Biochemist: A tyrosine on one of the target's helices lies among loops from both antibody chains. The target is a Lentilactobacillus protein described as co-occurring with transport systems, and the binder is an Fv.

The target sequence, possibly a single domain: MIRAYSNSVSTAIDEIGLVQLINKKIISLTVEYPLLDKLNYYLLENNYQIKDTSYTDKVTIAVAVSEQEVDKFLEDITNLLANQFKSSIGDTEIFEVDFEK

The starting Fv: VH: DVQLQESGPSLVKPSQTLSLTCSVTGDSITSDYWSWIRKFPGNRLEYMGYVSYKGRTYYNPSLKSRISITRDTSKNQYYLDLNSVTTEDTATYYCANLPSGYWGQGTLVTVSA VL: DIVLTQSPATLSVTPGNSVSLSCRASQSVNQMLHWYQQKSHESPRLLIKAASALESGIPSRFSGSGSGTDFTLSINSVETEDFGMYFCQQSNQLPRTFGGGTKLEIK

Structural biologist: That is target Tyr41. All structures and binding effects here are computed predictions, not experimental measurements. Binder residues carry HC or LC for the heavy or light chain, each numbered sequentially.

Biochemist: What does swapping HC Arg56 to Thr do in CDR-H2?

Structural biologist: Computed binding goes down. Arginine lies against target Glu45, forms a salt bridge with it and hydrogen-bonds to target Asn46. Threonine, short and neutral, offers just a hydrogen bond to Glu45.

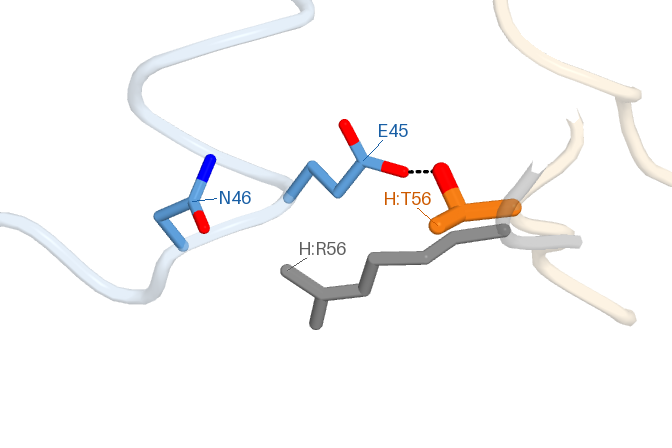
HC Arg56 to Thr near target Glu45 and Asn46, with the old side chain gray, the new one orange and target residues blue. Only one of the repeated predictions is pictured each time, with dashes for its possible hydrogen bonds; some don't hold up in repeat predictions, and the text doesn't count them.

Biochemist: And HC Arg56 to Phe?

Structural biologist: That is a predicted loss too. The ring rests on target Glu45 but supplies neither polar interaction, so bulk alone seems insufficient. Arginine stays.

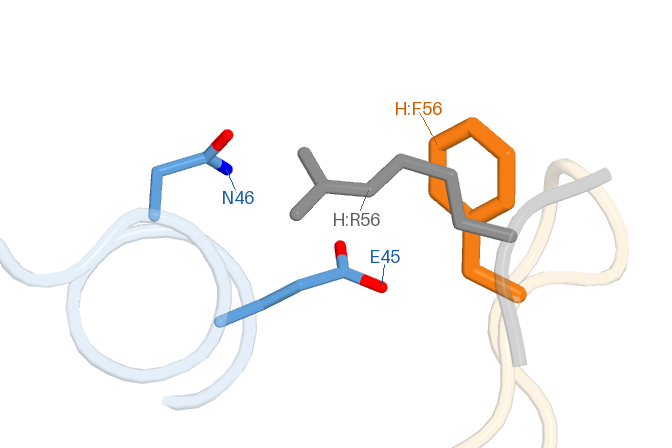
HC Arg56 to Phe near target Glu45 and Asn46.

Biochemist: What about LC Gln31 to Lys, LC Met32 to Leu and LC Asn92 to Ser together?

Structural biologist: This variant is predicted to improve binding and becomes the incumbent, the design that further swaps build on. In CDR-L1, lysine meets target Tyr55 as glutamine does, while leucine keeps methionine's contact with target Leu36 and drops Asn40. In CDR-L3, position 92 only grazes target Leu44 either way. These contacts don't explain the gain, and no single swap can claim it.

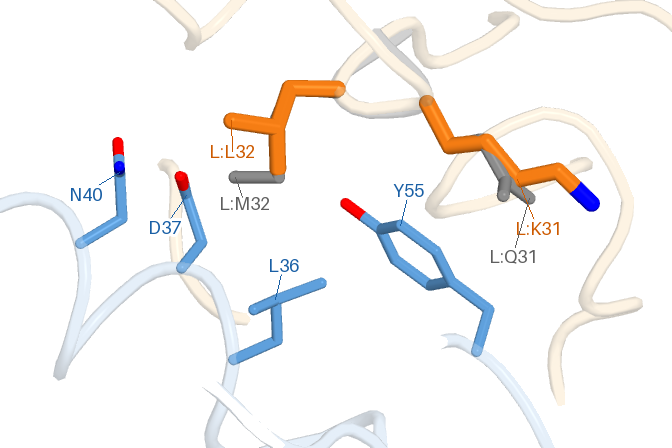
LC Met32 to Leu and LC Gln31 to Lys with target Leu36, Asp37, Asn40 and Tyr55.

Biochemist: How does HC Tyr50 to Met fare in CDR-H2?

Structural biologist: It is far inferior by the score. The incumbent's tyrosine presses against target Tyr41 and Glu45 and hydrogen-bonds to the latter. Methionine lacks both ring and hydroxyl, and the variant has no reliably modelled complex.

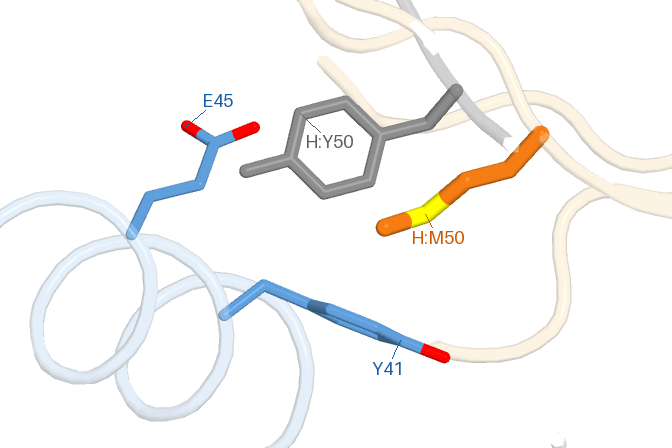
HC Tyr50 to Met beside target Tyr41 and Glu45.

Biochemist: And HC Ser35 to Glu, in CDR-H1?

Structural biologist: Computed binding falls sharply. Serine hardly reaches target Tyr41, whereas glutamate packs against it and forms a hydrogen bond. Despite further new contacts elsewhere, HC Tyr50 loses its packing with target Tyr41 and its hydrogen bond to Glu45. That disruption, perhaps with the cost of burying a charge, may outweigh the additions.

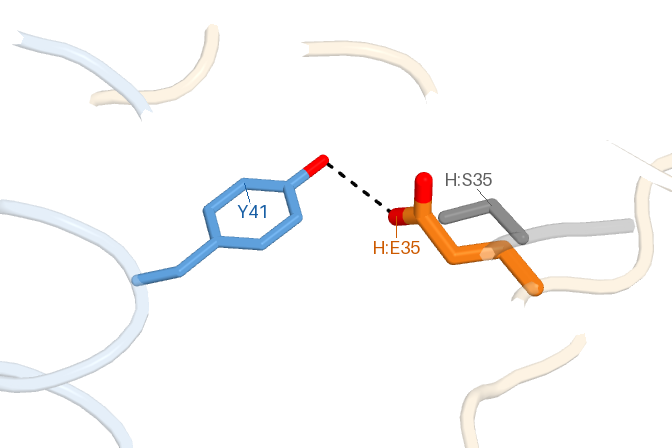
HC Ser35 to Glu beside target Tyr41.

Biochemist: Suppose we combine HC Ser31 to Trp, HC Asp32 to Gln and HC Pro99 to Tyr?

Structural biologist: The predicted loss is large. In the incumbent, the HC Ser31 backbone hydrogen-bonds to target Lys38, HC Asp32 leans on that lysine, and the CDR-H3 proline fits against target Asp37, Lys38 and Tyr41. Larger residues may crowd this helix, but the variant's placement is uncertain and the swaps cannot be separated.

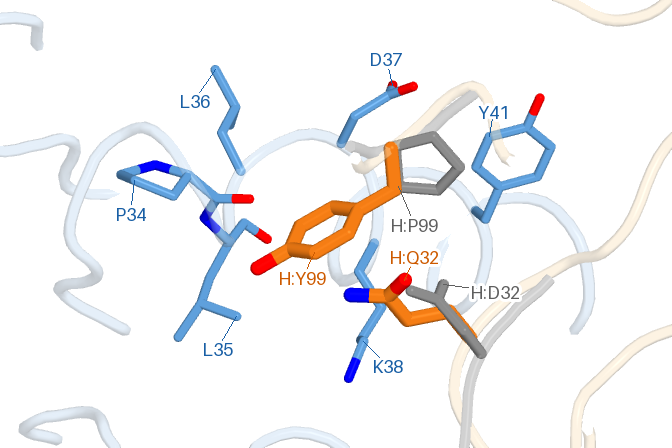
HC Pro99 to Tyr and HC Asp32 to Gln, overlaid on the earlier design's pose, with target Asp37, Lys38 and Tyr41.

Biochemist: What happens with HC Tyr53 to Met?

Structural biologist: It is predicted to impair binding severely. This CDR-H2 tyrosine covers target Tyr42 and Leu80. A flexible methionine may replace that broad ring poorly, though there is no dependable structure to confirm it.

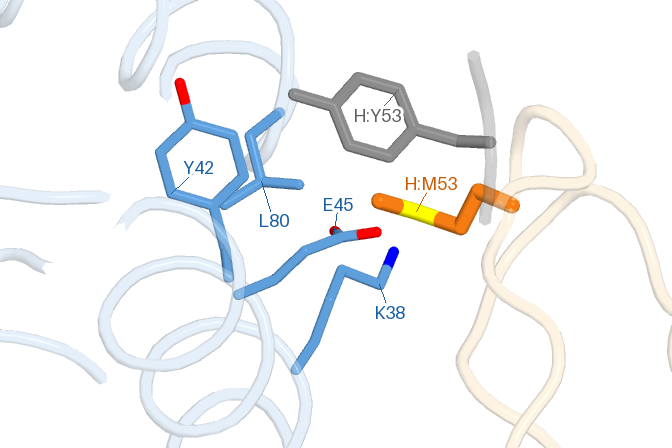
HC Tyr53 to Met near target Tyr42 and Leu80.

Biochemist: And HC Ser35 to Trp?

Structural biologist: Computed binding goes down steeply. Serine sits just at the edge of target Tyr41, and with tryptophan the Fv cannot be placed with confidence. Taken with glutamate, this suggests there is little room here.

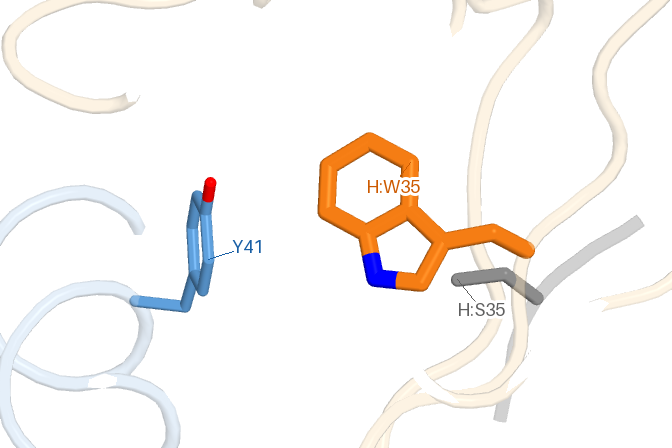
HC Ser35 to Trp beside target Tyr41.

Biochemist: What about LC Ala53 to Tyr, in CDR-L2?

Structural biologist: Computed binding goes up, making this the incumbent. Both residues touch target Tyr33, but a ring presumably offers it more surface than a methyl group. Elsewhere, HC Lys54 gains a salt bridge to target Asp76 while nearing the like-charged Lys72, and the LC Ser91 backbone replaces LC Arg96 in hydrogen-bonding to target Asn40.

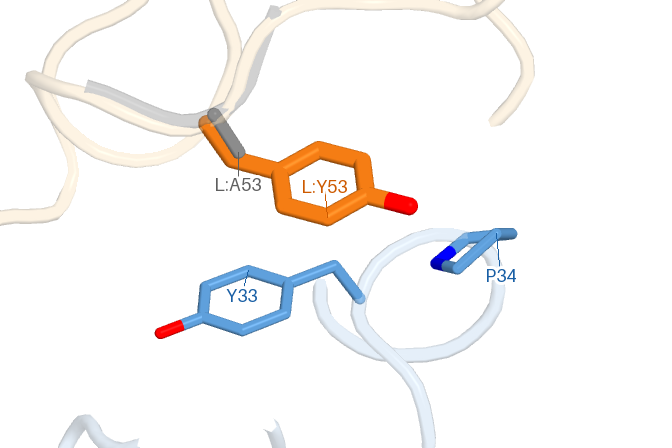
LC Ala53 to Tyr near target Tyr33 and Pro34.

Biochemist: How does HC Tyr50 to Trp compare?

Structural biologist: It is inferior by the score. Tryptophan preserves the packing against target Tyr41 and Glu45 but loses the hydrogen bond to Glu45, which suggests that tyrosine's hydroxyl matters.

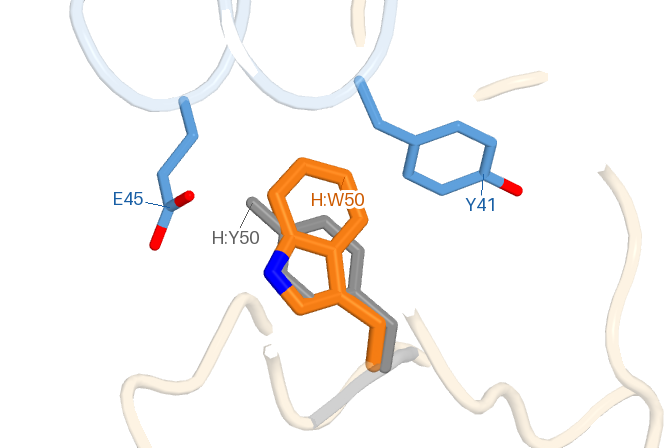
HC Tyr50 to Trp beside target Tyr41 and Glu45.

Biochemist: And LC Ser91 to Pro, in CDR-L3?

Structural biologist: That brings a predicted gain and is carried forward. Proline keeps the backbone hydrogen bond to target Asn40 but gives up serine's bond to target Asp37. That aspartate changes partners: LC His34 now packs against it and hydrogen-bonds to it, and framework LC Lys49 takes over the salt bridge from LC Arg96. The rearrangement may account for the gain, even though HC Lys54 loses its bridge to target Asp76.

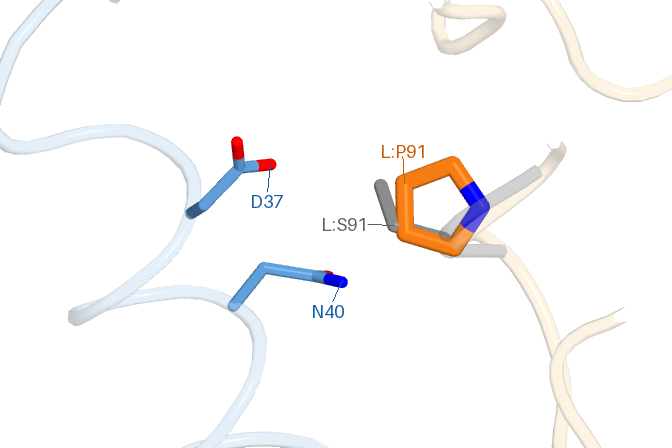
LC Ser91 to Pro near target Asp37 and Asn40.

Biochemist: What comes of HC Tyr33 to Val, HC Tyr50 to Leu and HC Pro99 to Asn?

Structural biologist: Together they are predicted to impair binding. HC Tyr33, in CDR-H1, contacts target Tyr41, Tyr42 and Glu45 and, like HC Tyr50, hydrogen-bonds to Glu45. Valine and leucine reach only Tyr41, which asparagine and LC Arg96 no longer engage, although LC Leu94 now does. The thinner coverage is a plausible shared cause.

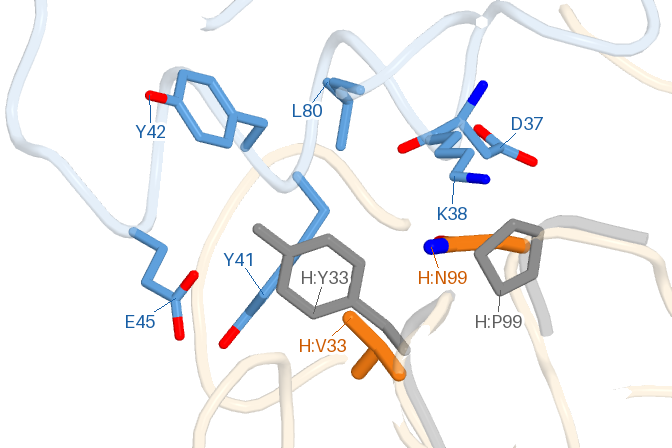
HC Pro99 to Asn and HC Tyr33 to Val with target Asp37, Lys38, Tyr41, Tyr42 and Glu45.

Biochemist: And HC Tyr50 to Lys?

Structural biologist: It gives a large predicted loss. Lysine could in principle pair with target Glu45, but no trustworthy pose emerges. Charge apparently cannot replace tyrosine's packing and hydrogen bond.

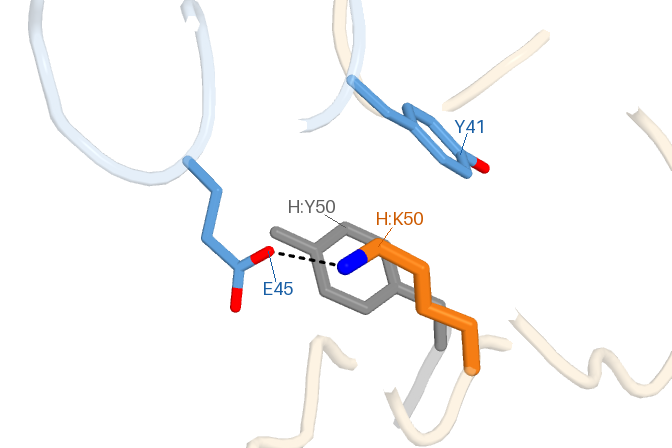
HC Tyr50 to Lys beside target Tyr41 and Glu45.

Biochemist: What about HC Leu98 to Phe with LC Asn30 to Leu and LC His34 to Arg?

Structural biologist: By the score, that variant is far inferior. HC Leu98 only brushes target Asp37 and Tyr41, and LC Asn30 skims target Thr53 and Tyr55, whereas LC His34 bonds directly to Asp37. Losing the histidine is a reasonable suspect, but simultaneous swaps and an unsettled structure leave the cause open.

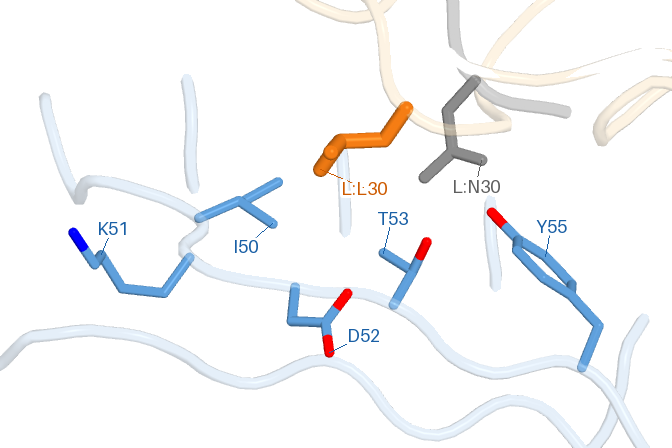
LC Asn30 to Leu near target Thr53 and Tyr55.

Biochemist: What does HC Tyr33 to Ser do alone?

Structural biologist: Computed binding drops a long way. Serine keeps a hydroxyl but is probably too short to span target Tyr41, Tyr42 and Glu45 as tyrosine does. Its own contacts cannot be predicted reliably.

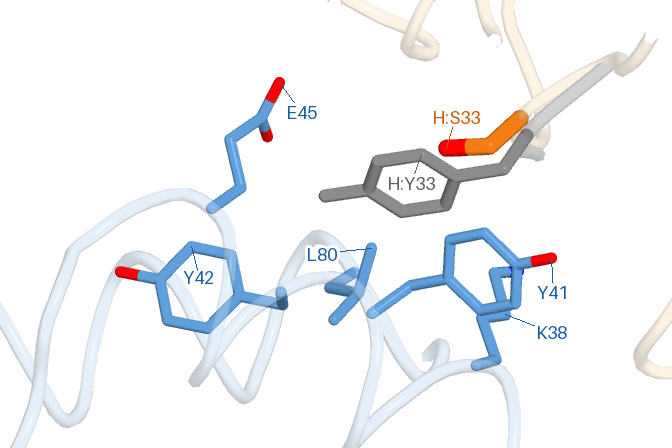
HC Tyr33 to Ser, overlaid on the earlier design's pose, with target Tyr41, Tyr42 and Glu45.

Biochemist: And HC Tyr33 to Leu, HC Pro99 to Asn and LC Asn30 to Gly?

Structural biologist: They are predicted to impair binding greatly. Leucine retains target Tyr41 but not Tyr42 or Glu45, asparagine holds only target Asp37 and Lys38, and glycine makes no lasting contact. The unchanged HC Tyr50 also loses its Tyr41 packing and Glu45 hydrogen bond, so the disturbance appears to spread.

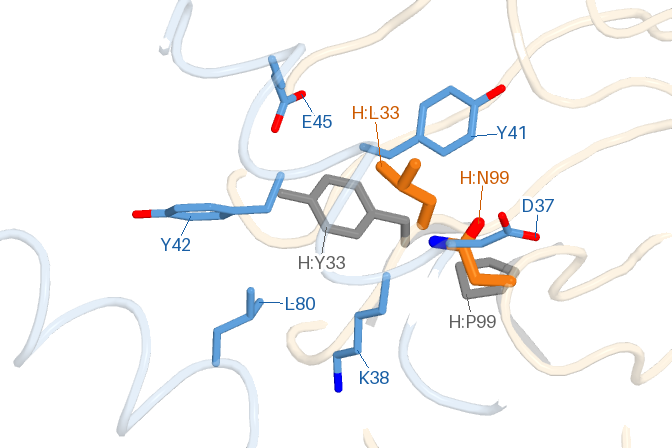
HC Pro99 to Asn and HC Tyr33 to Leu with target Asp37, Lys38, Tyr41, Tyr42 and Glu45.

Biochemist: How about HC Pro99 to Ser?

Structural biologist: Computed binding is about unchanged, so the incumbent stays. Proline's packing gives way to a hydrogen bond with the target Lys38 backbone, while HC Ser35 and HC Tyr47 gain hydrogen bonds to target Tyr41. The exchange seems to balance out.

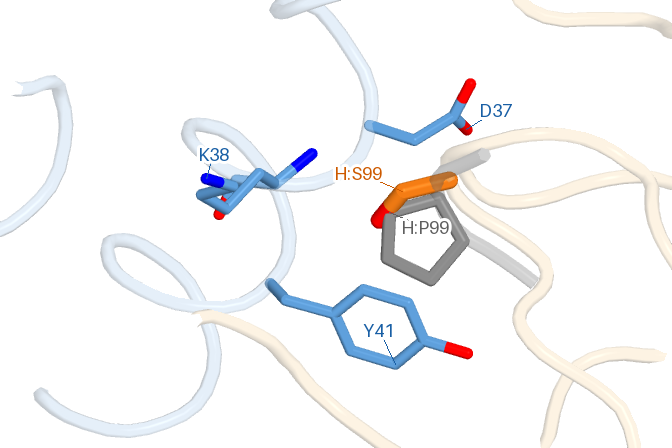
HC Pro99 to Ser near target Asp37, Lys38 and Tyr41.

Biochemist: Which design comes out best overall?

Structural biologist: The one carrying LC Lys31, Leu32, Tyr53, Pro91 and Ser92, with the heavy chain unchanged. Its predicted binding is far better than the starting design's, and its interface is confidently modelled.

Its sequence: VH: DVQLQESGPSLVKPSQTLSLTCSVTGDSITSDYWSWIRKFPGNRLEYMGYVSYKGRTYYNPSLKSRISITRDTSKNQYYLDLNSVTTEDTATYYCANLPSGYWGQGTLVTVSA VL: DIVLTQSPATLSVTPGNSVSLSCRASQSVNKLLHWYQQKSHESPRLLIKAASYLESGIPSRFSGSGSGTDFTLSINSVETEDFGMYFCQQPSQLPRTFGGGTKLEIK

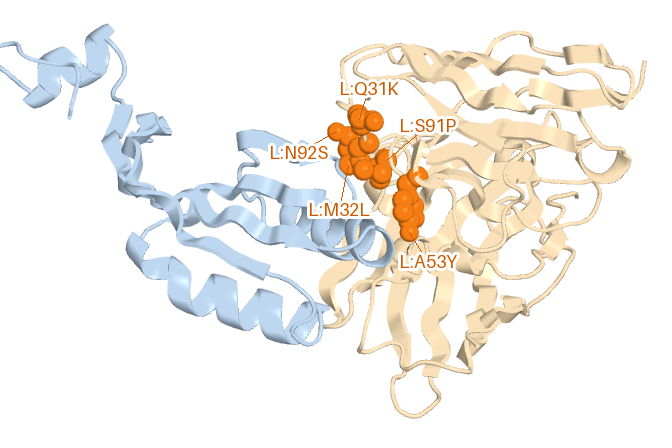
The whole final complex, with the target pale blue, the binder pale orange and side chains that differ from the start as orange spheres.

Biochemist: So what does this target want from a binder?

Structural biologist: The predictions favor tyrosines at HC 33 and 50, where rings meet target Tyr41 and hydroxyls can bond to Glu45, and another at HC 53 over target Tyr42 and Leu80. They prefer arginine at HC 56, reaching target Glu45 and Asn46, although its salt bridge is absent from the final model.

On the light chain, they favor an aromatic ring at LC 53 against target Tyr33 and proline at LC 91, with LC His34 and Lys49 partnering target Asp37. LC Lys31, Leu32 and Ser92 are supported only as a set. HC 99 accepts proline or serine, but the predictions argue against enlarging HC Ser35 or replacing those heavy-chain tyrosines, even where a swap offers new contacts.